# Fitting a minibinder to an MPN domain protein

The starting design is an 80-residue minibinder that lays two helices against an MPN domain-containing protein from Planctomycetota. Nothing here is measured in a lab: structures and outcomes are both computed predictions.

Target sequence: MLVISAQAVAKIIEEAQRAYPHEGCGMLVGRREGEDFVVTEAPTAANENTDRPKVWYDLSPEDQLRISRDAQKRGLDVIGYYHSHPDHPAAPSEGDRSRAFGSFVYVIASVEKGKYKVMTAWTLDDEMAFPEHTAKFTRVEIK

Starting design: SKKIEKLIRVMERHVENFEEKATNLREFYEIIRERAPKNEDDEEFLEEKFDDEAEQMAEQFLRRMIKALKEMEEVLKEEQ

This is the structural model for those sequences.
């Protein structure tokens, strides 16, 4: 489950609308509590928009290091990533799925014609299911 | 049995997912390590973060494999 502060939600929406018609992006800062992701901050990170799909969201390495170090100094961690889909559904693309790693939560916000519509949260599907799982991402409930 | 075959496929899927995630983690770390550090403290911090993530992934993977093996054991008991 994703527990996200109102401040972090507002930051994601602000960045998603600001970046339109481009993708907005950033990191999710907080703590893991068992199976729950508790997000308190959503700092923005520069989108470098590269042709290489080797990092999630093409985020600036310098911003990622700075944000990670700042979080650790406050007893927090980077526990996920967010980006927006301008004029597309809030669901992972195949590129998003193939590049995901670790135990992160991934938040996607849809923006239609410059206005935020909905956000969804996802984790990599490493749980066995009966019958067998066929998708890499599983939807996570947001609270 | 078909139940055992299904559990084996589940285990194979866990291995594939782990290998993919490990590759992505390594690539992610290499990209950041090449550009972001300004000093040895930054390098050390990144190495510690990478090690922590790799350990968490390995623990999660092992836990899933143990769970699958326990389920297989239960199936074998039922089929006797």

Binder helix 1 runs past target Phe101 and Pro61, while helix 2 reaches from target Leu65 and Arg69 to target Asp126 and Glu127. Residues belong to the binder unless marked as the target's. Each trial modifies the working design, the best so far, and its substitutions carry forward only where stated.

## Trial 1

Problem: Asn24 hydrogen-bonds to the backbone of target Ser98 and Ala100. Arg13 grazes target His133, Gln60 grazes target Ser103, and Glu27 has no steady partner. How does Arg13Tyr/Asn24Leu/Glu27Pro/Gln60Glu affect the predicted favourability of binding?

Solution: It falls sharply, and the binder cannot be placed reliably. Proline probably disrupts helix 1, though its effect is not isolated.

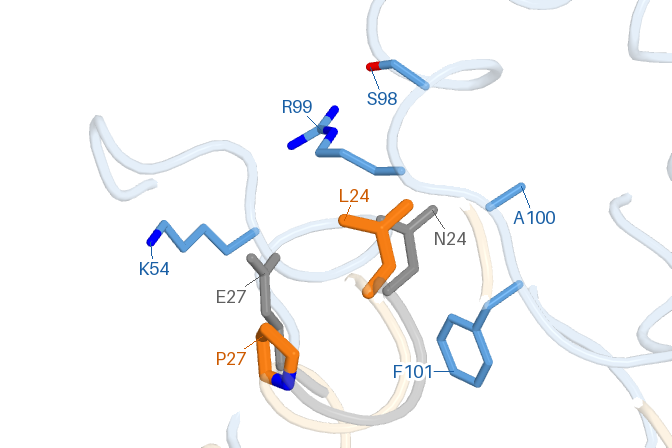
Asn24Leu/Glu27Pro overlaid on the earlier pose near target Ser98 and Phe101, with old side chains gray, new ones orange and target residues blue. Only one of the repeated predictions is pictured each time, with dashes for its possible hydrogen bonds; the description keeps to bonds found in a majority of the models.

## Trial 2

Problem: Ile32 touches target Pro61 and Gln64, Phe45 lies along the same target helix, and Lys49 pairs with target Asp77. Would Ile32Asn/Phe45Trp/Lys49Tyr be a step backward?

Solution: Yes, predicted binding worsens greatly, with no dependable pose. Lost hydrophobic packing, crowding and a lost charge pair could each contribute.

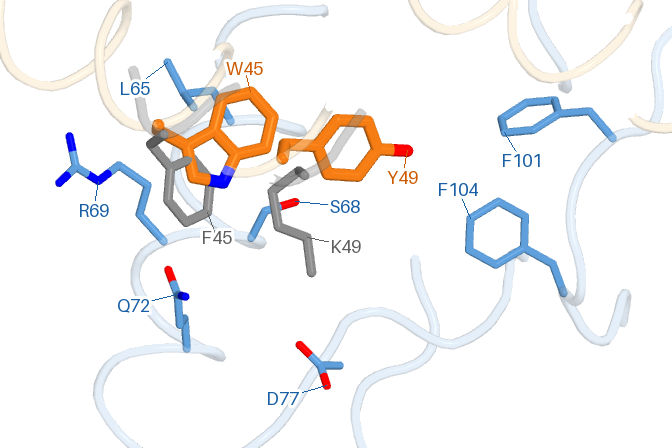
Phe45Trp/Lys49Tyr overlaid on the earlier pose near target Leu65 and Asp77.

## Trial 3

Problem: Besides bonding to the target backbone, Asn24 rests against target Arg99 and Phe101. Is Asn24Thr a favourable change?

Solution: No, it is predicted to be unfavourable, and the pose becomes uncertain. Threonine branches close to the backbone, which may suit this helical site poorly.

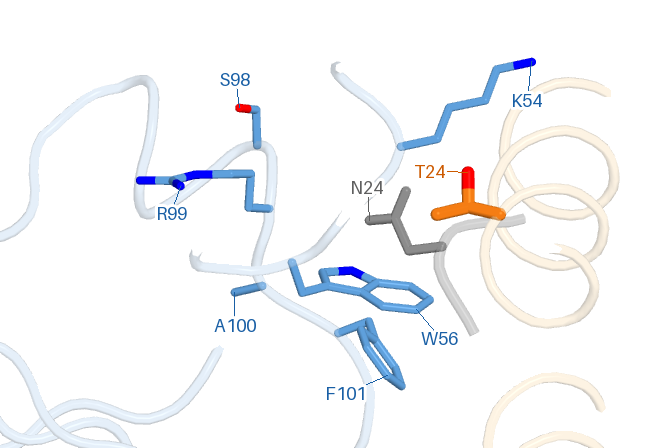
Asn24Thr beside target Ser98, Arg99 and Phe101.

## Trial 4

Problem: His14 and Asn17 skim target Asp126, Leu46 meets target Leu65, and Arg9 makes no lasting contact. What is the verdict on Arg9His/His14Phe/Asn17Trp/Leu46Gln?

Solution: Strongly detrimental in the prediction, leaving no clear placement. The large rings may crowd the target loop, or polar glutamine may weaken the leucine contact.

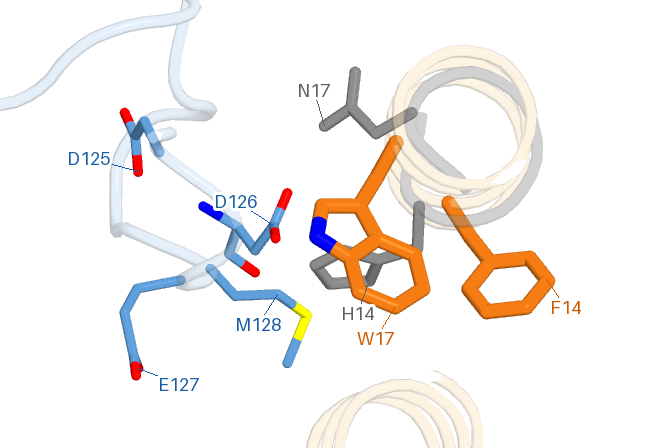
His14Phe/Asn17Trp overlaid on the earlier pose near target Asp126 and Met128.

## Trial 5

Problem: Asn24 offers its amide to the backbone of target Ser98 and Ala100. What does Asn24Asp do to the predicted favourability of binding?

Solution: It is essentially unaffected. Asp24 stays against target Phe101 and forms a salt bridge with target Lys54. This may offset losing the backbone bonds and the bridge from Arg64 to target Glu127.

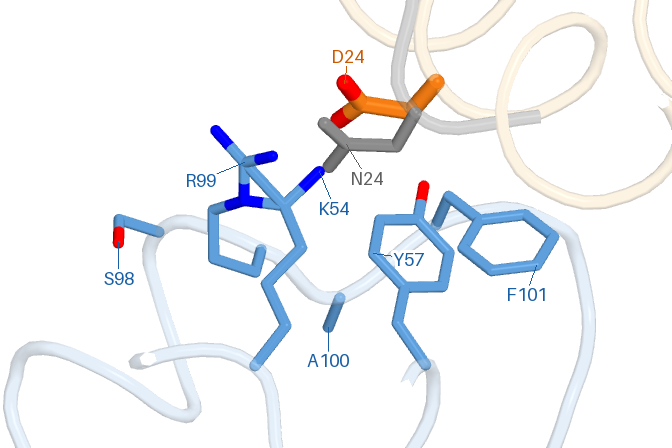
Asn24Asp with target Lys54 and Phe101.

## Trial 6

Problem: Ile31, on helix 1, only brushes target Pro61. Would Ile31Arg set the binder back?

Solution: No, it is a predicted step forward, and Arg31 joins the working design. It touches target Asp58 and Pro61 only lightly, so contacts alone do not explain the gain. Attraction to this acidic part of the target is plausible.

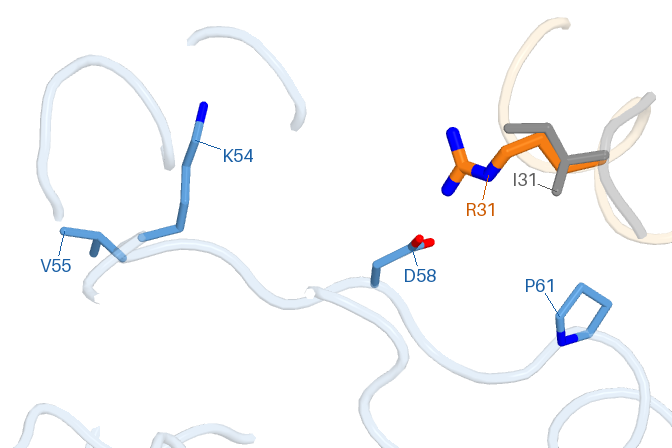
Ile31Arg near target Asp58 and Pro61.

## Trial 7

Problem: In the working design, His14 rests on target Met128, while Asn17 and Arg64 just reach target Asp126. Does His14Ile/Asn17Tyr/Arg64Asn favour binding?

Solution: Yes, the prediction is favourable, and all three carry forward. Ile14 keeps the methionine contact. Tyr17 hydrogen-bonds to target Asp126 and lies against target Met128 and Ala135, while Asn64 bonds to the backbone of target Asp126.

Elsewhere, Lys21 leaves target Leu124 and bonds to the backbone of target Arg97, Ser98 and Ala100, as Asn24 loses target Arg99 and Ala100. A closer fit around the target loop probably helps, but no single substitution can claim the credit.

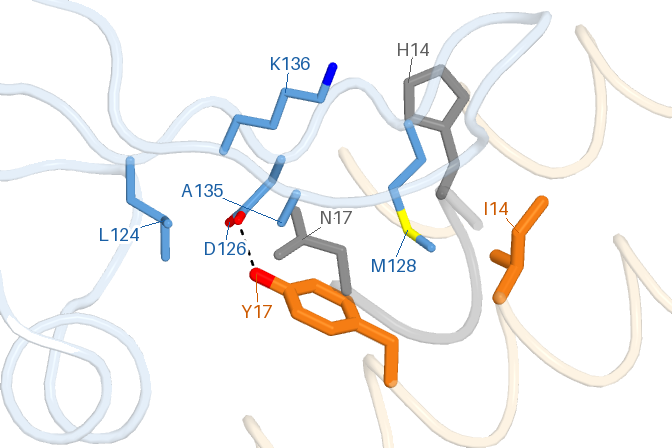
His14Ile/Asn17Tyr with target Asp126, Met128 and Ala135.

## Trial 8

Problem: Asn24 contacts target Ser98 and Phe101, Glu53 hydrogen-bonds to target Ser103, Gln60 touches target Asp126, and Lys70 has no regular partner. What is the verdict on Asn24Leu/Glu53Gln/Gln60Val/Lys70Glu?

Solution: Beneficial for predicted binding, so all four enter the working design. Leu24 gives up a backbone bond but stays on target Phe101. Gln53 keeps its hydrogen bond and adds target Phe104, Val60 still meets target Asp126, and Glu70 remains unengaged. Phe28 also picks up target Tyr81, and Asn64 bonds to the backbone of target Met128. Better packing around the target's aromatic rings may explain the joint gain.

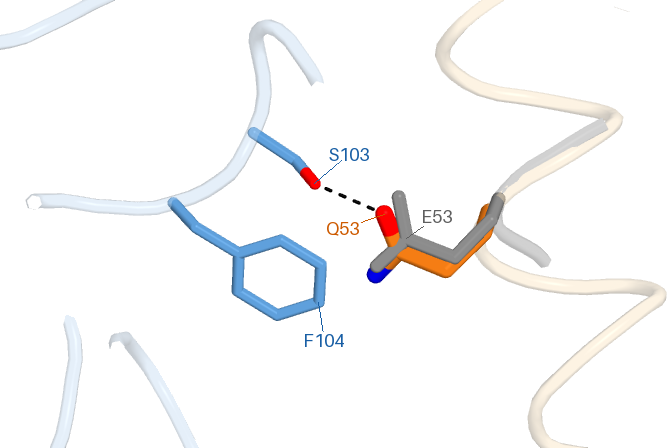
Glu53Gln beside target Ser103 and Phe104.

## Trial 9

Problem: Arg31 now forms salt bridges with target Glu48 and Asp58 and bonds to the backbone of target Leu59. Asn64 holds the backbone of target Asp126 and Met128, and Tyr29 grazes target Phe104. How does predicted binding respond to Tyr29Ile/Arg31His/Asn64His?

Solution: It becomes far less favourable, without a trustworthy pose. Shorter and mostly uncharged, His31 probably cannot replace the salt bridges, although the other substitutions may also hurt.

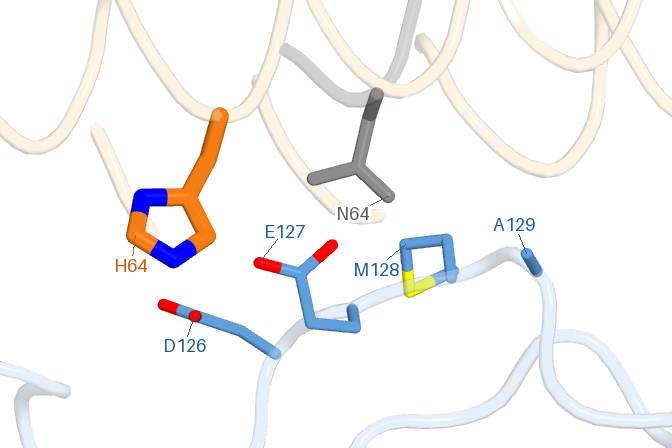
Asn64His overlaid on the earlier pose near target Asp126 and Met128.

## Trial 10

Problem: Arg13 skims target Met128 and His133, Arg31 pairs with target Glu48 and Asp58, and Leu46 touches target Leu65. Would Arg13Thr/Arg31Glu/Leu46Ile lose ground?

Solution: Yes, modelled binding is much worse. Thr13 meets target His133 and Ile46 keeps target Leu65, but Glu31 merely brushes target Pro61. Phe28 loses target Tyr81 and Phe101, and Ile32 loses target Gln64. Placing a negative charge beside two target acids is the likeliest cause.

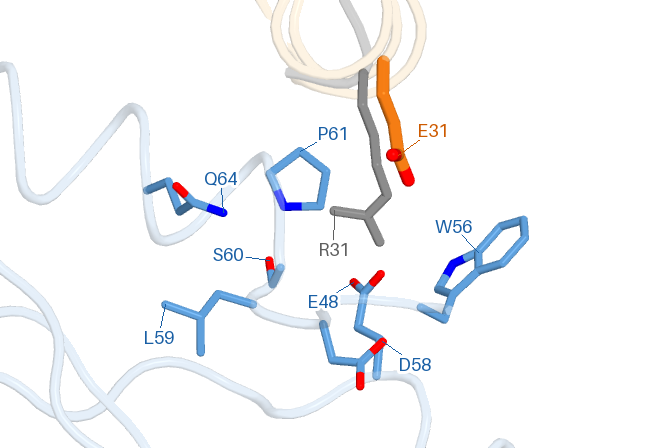
Arg31Glu with target Glu48, Asp58 and Pro61.

## Trial 11

Problem: Lys21 and Asn64 both bond to the target backbone, Phe45 covers target Leu65 and Arg69, and Tyr29 skims target Phe104. Is Lys21Gly/Tyr29Ile/Phe45Ser/Asn64Tyr favourable?

Solution: No, it is predicted to be highly unfavourable, and no reliable pose emerges. Several anchors change together, and glycine may also loosen helix 1, so the blame cannot be divided.

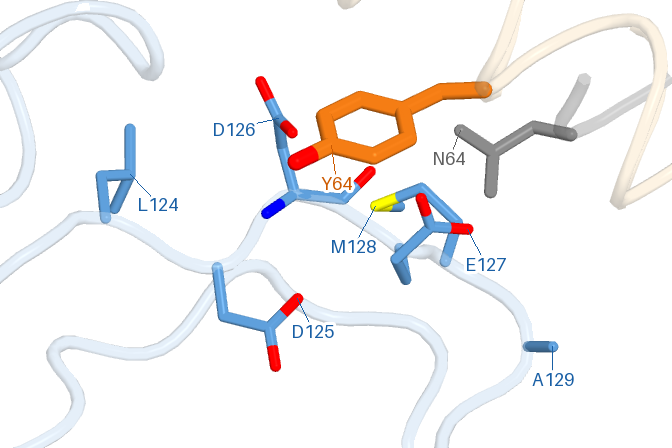
Asn64Tyr overlaid on the earlier pose near target Asp126 and Met128.

## Trial 12

Problem: Phe45 sits against target Leu65, Ser68, Arg69 and Gln72. What is the verdict on Phe45Tyr?

Solution: Detrimental to predicted binding. Tyr45 keeps those partners and even bonds to the backbone of target Ser68, while Gln56 bonds to target Ser103. However, Leu24 shifts to target Arg99, and both it and Met57 lose target Phe101. Accommodating the hydroxyl may cost more in distant packing than the new bonds repay.

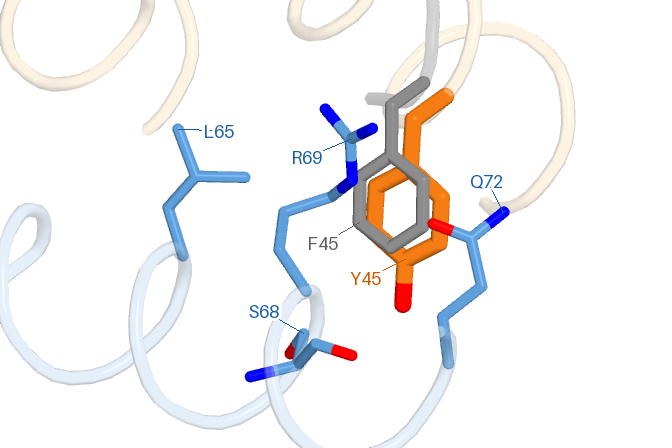
Phe45Tyr with target Leu65, Ser68, Arg69 and Gln72.

## Trial 13

Problem: Val10 rests on target His133, Tyr29 and Gln56 graze target Phe104 and Ser103 respectively, and Phe50 has no steady target contact. How does Val10Leu/Tyr29Phe/Phe50Tyr/Gln56Ala affect the expected favourability of binding?

Solution: It drops steeply, and the placement becomes uncertain. These modest contacts do not explain so large a loss; disturbed packing within the binder is one possibility.

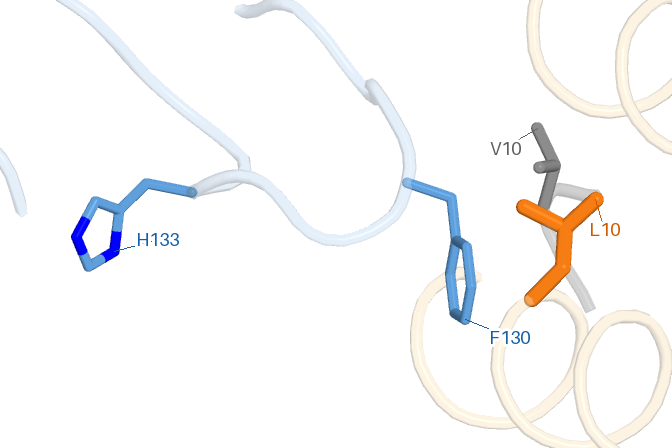
Val10Leu near target Phe130 and His133.

## Trial 14

Problem: Phe28 meets target Tyr81 and Phe101, Ile32 touches target Gln64, Arg35 pairs with target Glu48 and Glu62, and Asp41 brushes target Arg69. Would Phe28Leu/Ile32Met/Arg35Leu/Asp41Glu be a step backward?

Solution: Yes, a large one in predicted binding. Leu28 moves to target Trp56, Met32 and Leu35 touch target Pro61, and Arg31 loses its backbone bond. Glu41 gains a salt bridge with target Arg69, apparently too little to replace the aromatic packing and Arg35's bridges.

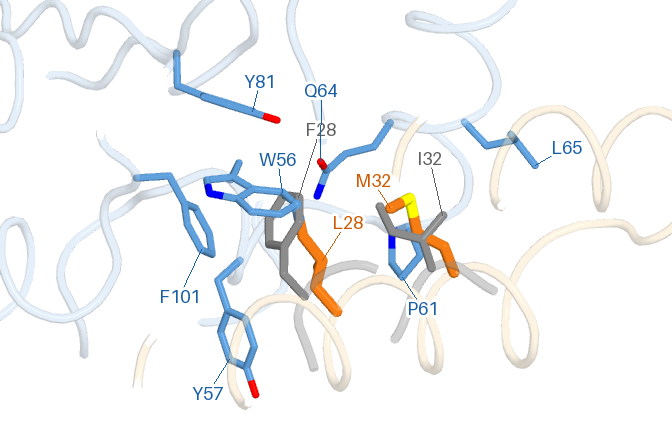
Phe28Leu/Ile32Met among target Trp56, Pro61, Tyr81 and Phe101.

## Trial 15

Problem: Arg31 pairs with target Glu48 and Asp58, and Asp42 with target Arg69. Gln56 skims target Ser103, and Asn64 bonds to target Asp126 and Met128. Is Arg31Gln/Asp42Glu/Gln56His/Asn64Arg a favourable change?

Solution: No, the prediction is very unfavourable. Gln31 only grazes target Tyr57 and Pro61, and Glu42 touches target Arg69 without bridging. His56 meets target Ser103, while Arg64 keeps the backbone bond to target Asp126 but not Met128. The lost salt bridges probably matter most.

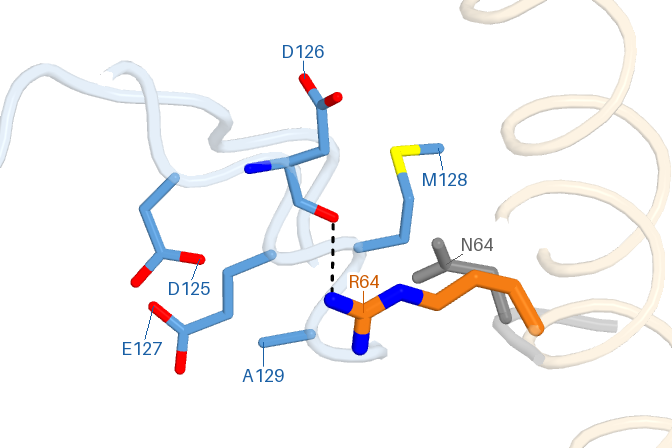
Asn64Arg beside target Asp126, Glu127 and Met128.

## Trial 16

Problem: Arg13 brushes target Met128 and His133, Phe45 lies on the target helix around Ser68, and Gln53 contacts target Ser103 and Phe104. What is the verdict on Arg13Leu/Phe45Ile/Gln53Leu?

Solution: Severely detrimental, as computed. Leu13 settles on target His133, but Ile45 misses target Ser68, and Leu53 keeps target Phe104 while losing the serine hydrogen bond. Phe28 also loses target Tyr81, and Leu46 loses target Leu65, suggesting a looser fit across both helices.

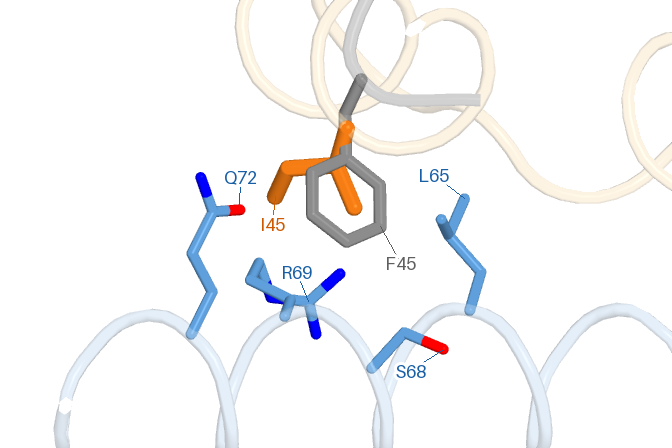
Phe45Ile with target Leu65, Ser68, Arg69 and Gln72.

## Trial 17

Problem: Pro37, in the loop between the helices, lightly touches target Leu65. How does Pro37Ser affect the predicted favourability of binding?

Solution: It hardly moves, and Pro37 stays. Serine makes the same glancing contact, suggesting that this side chain contributes little.

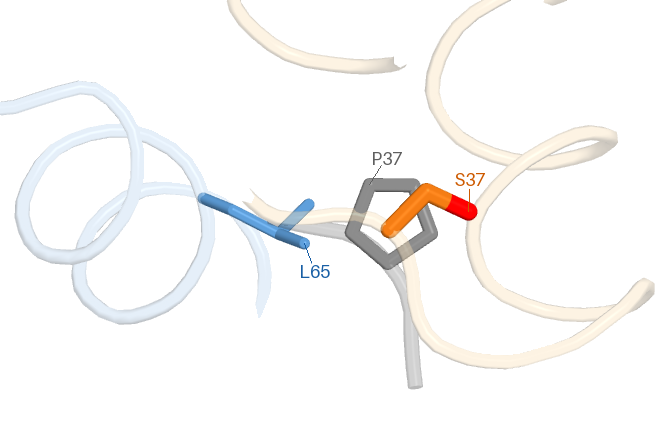
Pro37Ser near target Leu65.

## What this target wants

The best design comes from trial 8 and is predicted to bind far better than the start. It carries His14Ile/Asn17Tyr/Asn24Leu/Ile31Arg/Glu53Gln/Gln60Val/Arg64Asn/Lys70Glu.

Final design: SKKIEKLIRVMERIVEYFEEKATLLREFYERIRERAPKNEDDEEFLEEKFDDQAEQMAEVFLRNMIKALEEMEEVLKEEQ

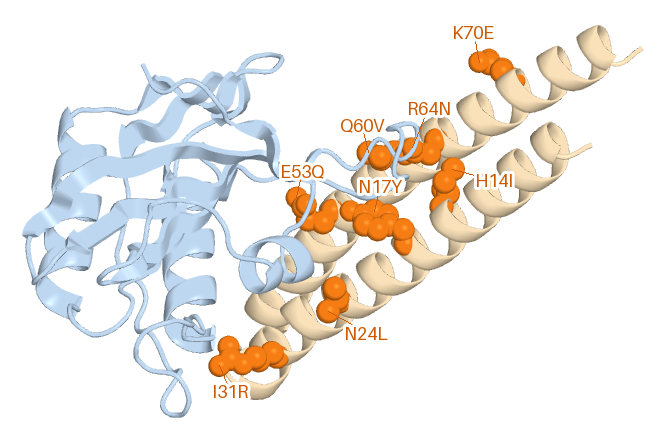
The final complex, with the target pale blue, the binder pale orange and side chains that differ from the start as orange spheres.

The predictions favour matched charges: Arg31 and Arg35 facing target Glu48, Asp58 and Glu62, Asp42 facing target Arg69, and Lys49 facing target Asp77. Only Arg31 shows its benefit in a single substitution.

They also favour nonpolar packing, with Leu24, Leu25, Phe28 and Met57 around target Phe101, and Phe45 and Leu46 on target Leu65. Ile14 and Tyr17 cover target Met128. Polar side chains complete the fit, as Lys21 and Asn64 bond to the target backbone and Gln53 to target Ser103.

The predictions argue against threonine at 24 and tyrosine at 45, each unfavourable alone. With less certainty, because the substitutions come in groups, they also argue against proline or glycine within helix 1, losing the positive charge at 31 or 35, and removing the aromatic ring at 28 or 45.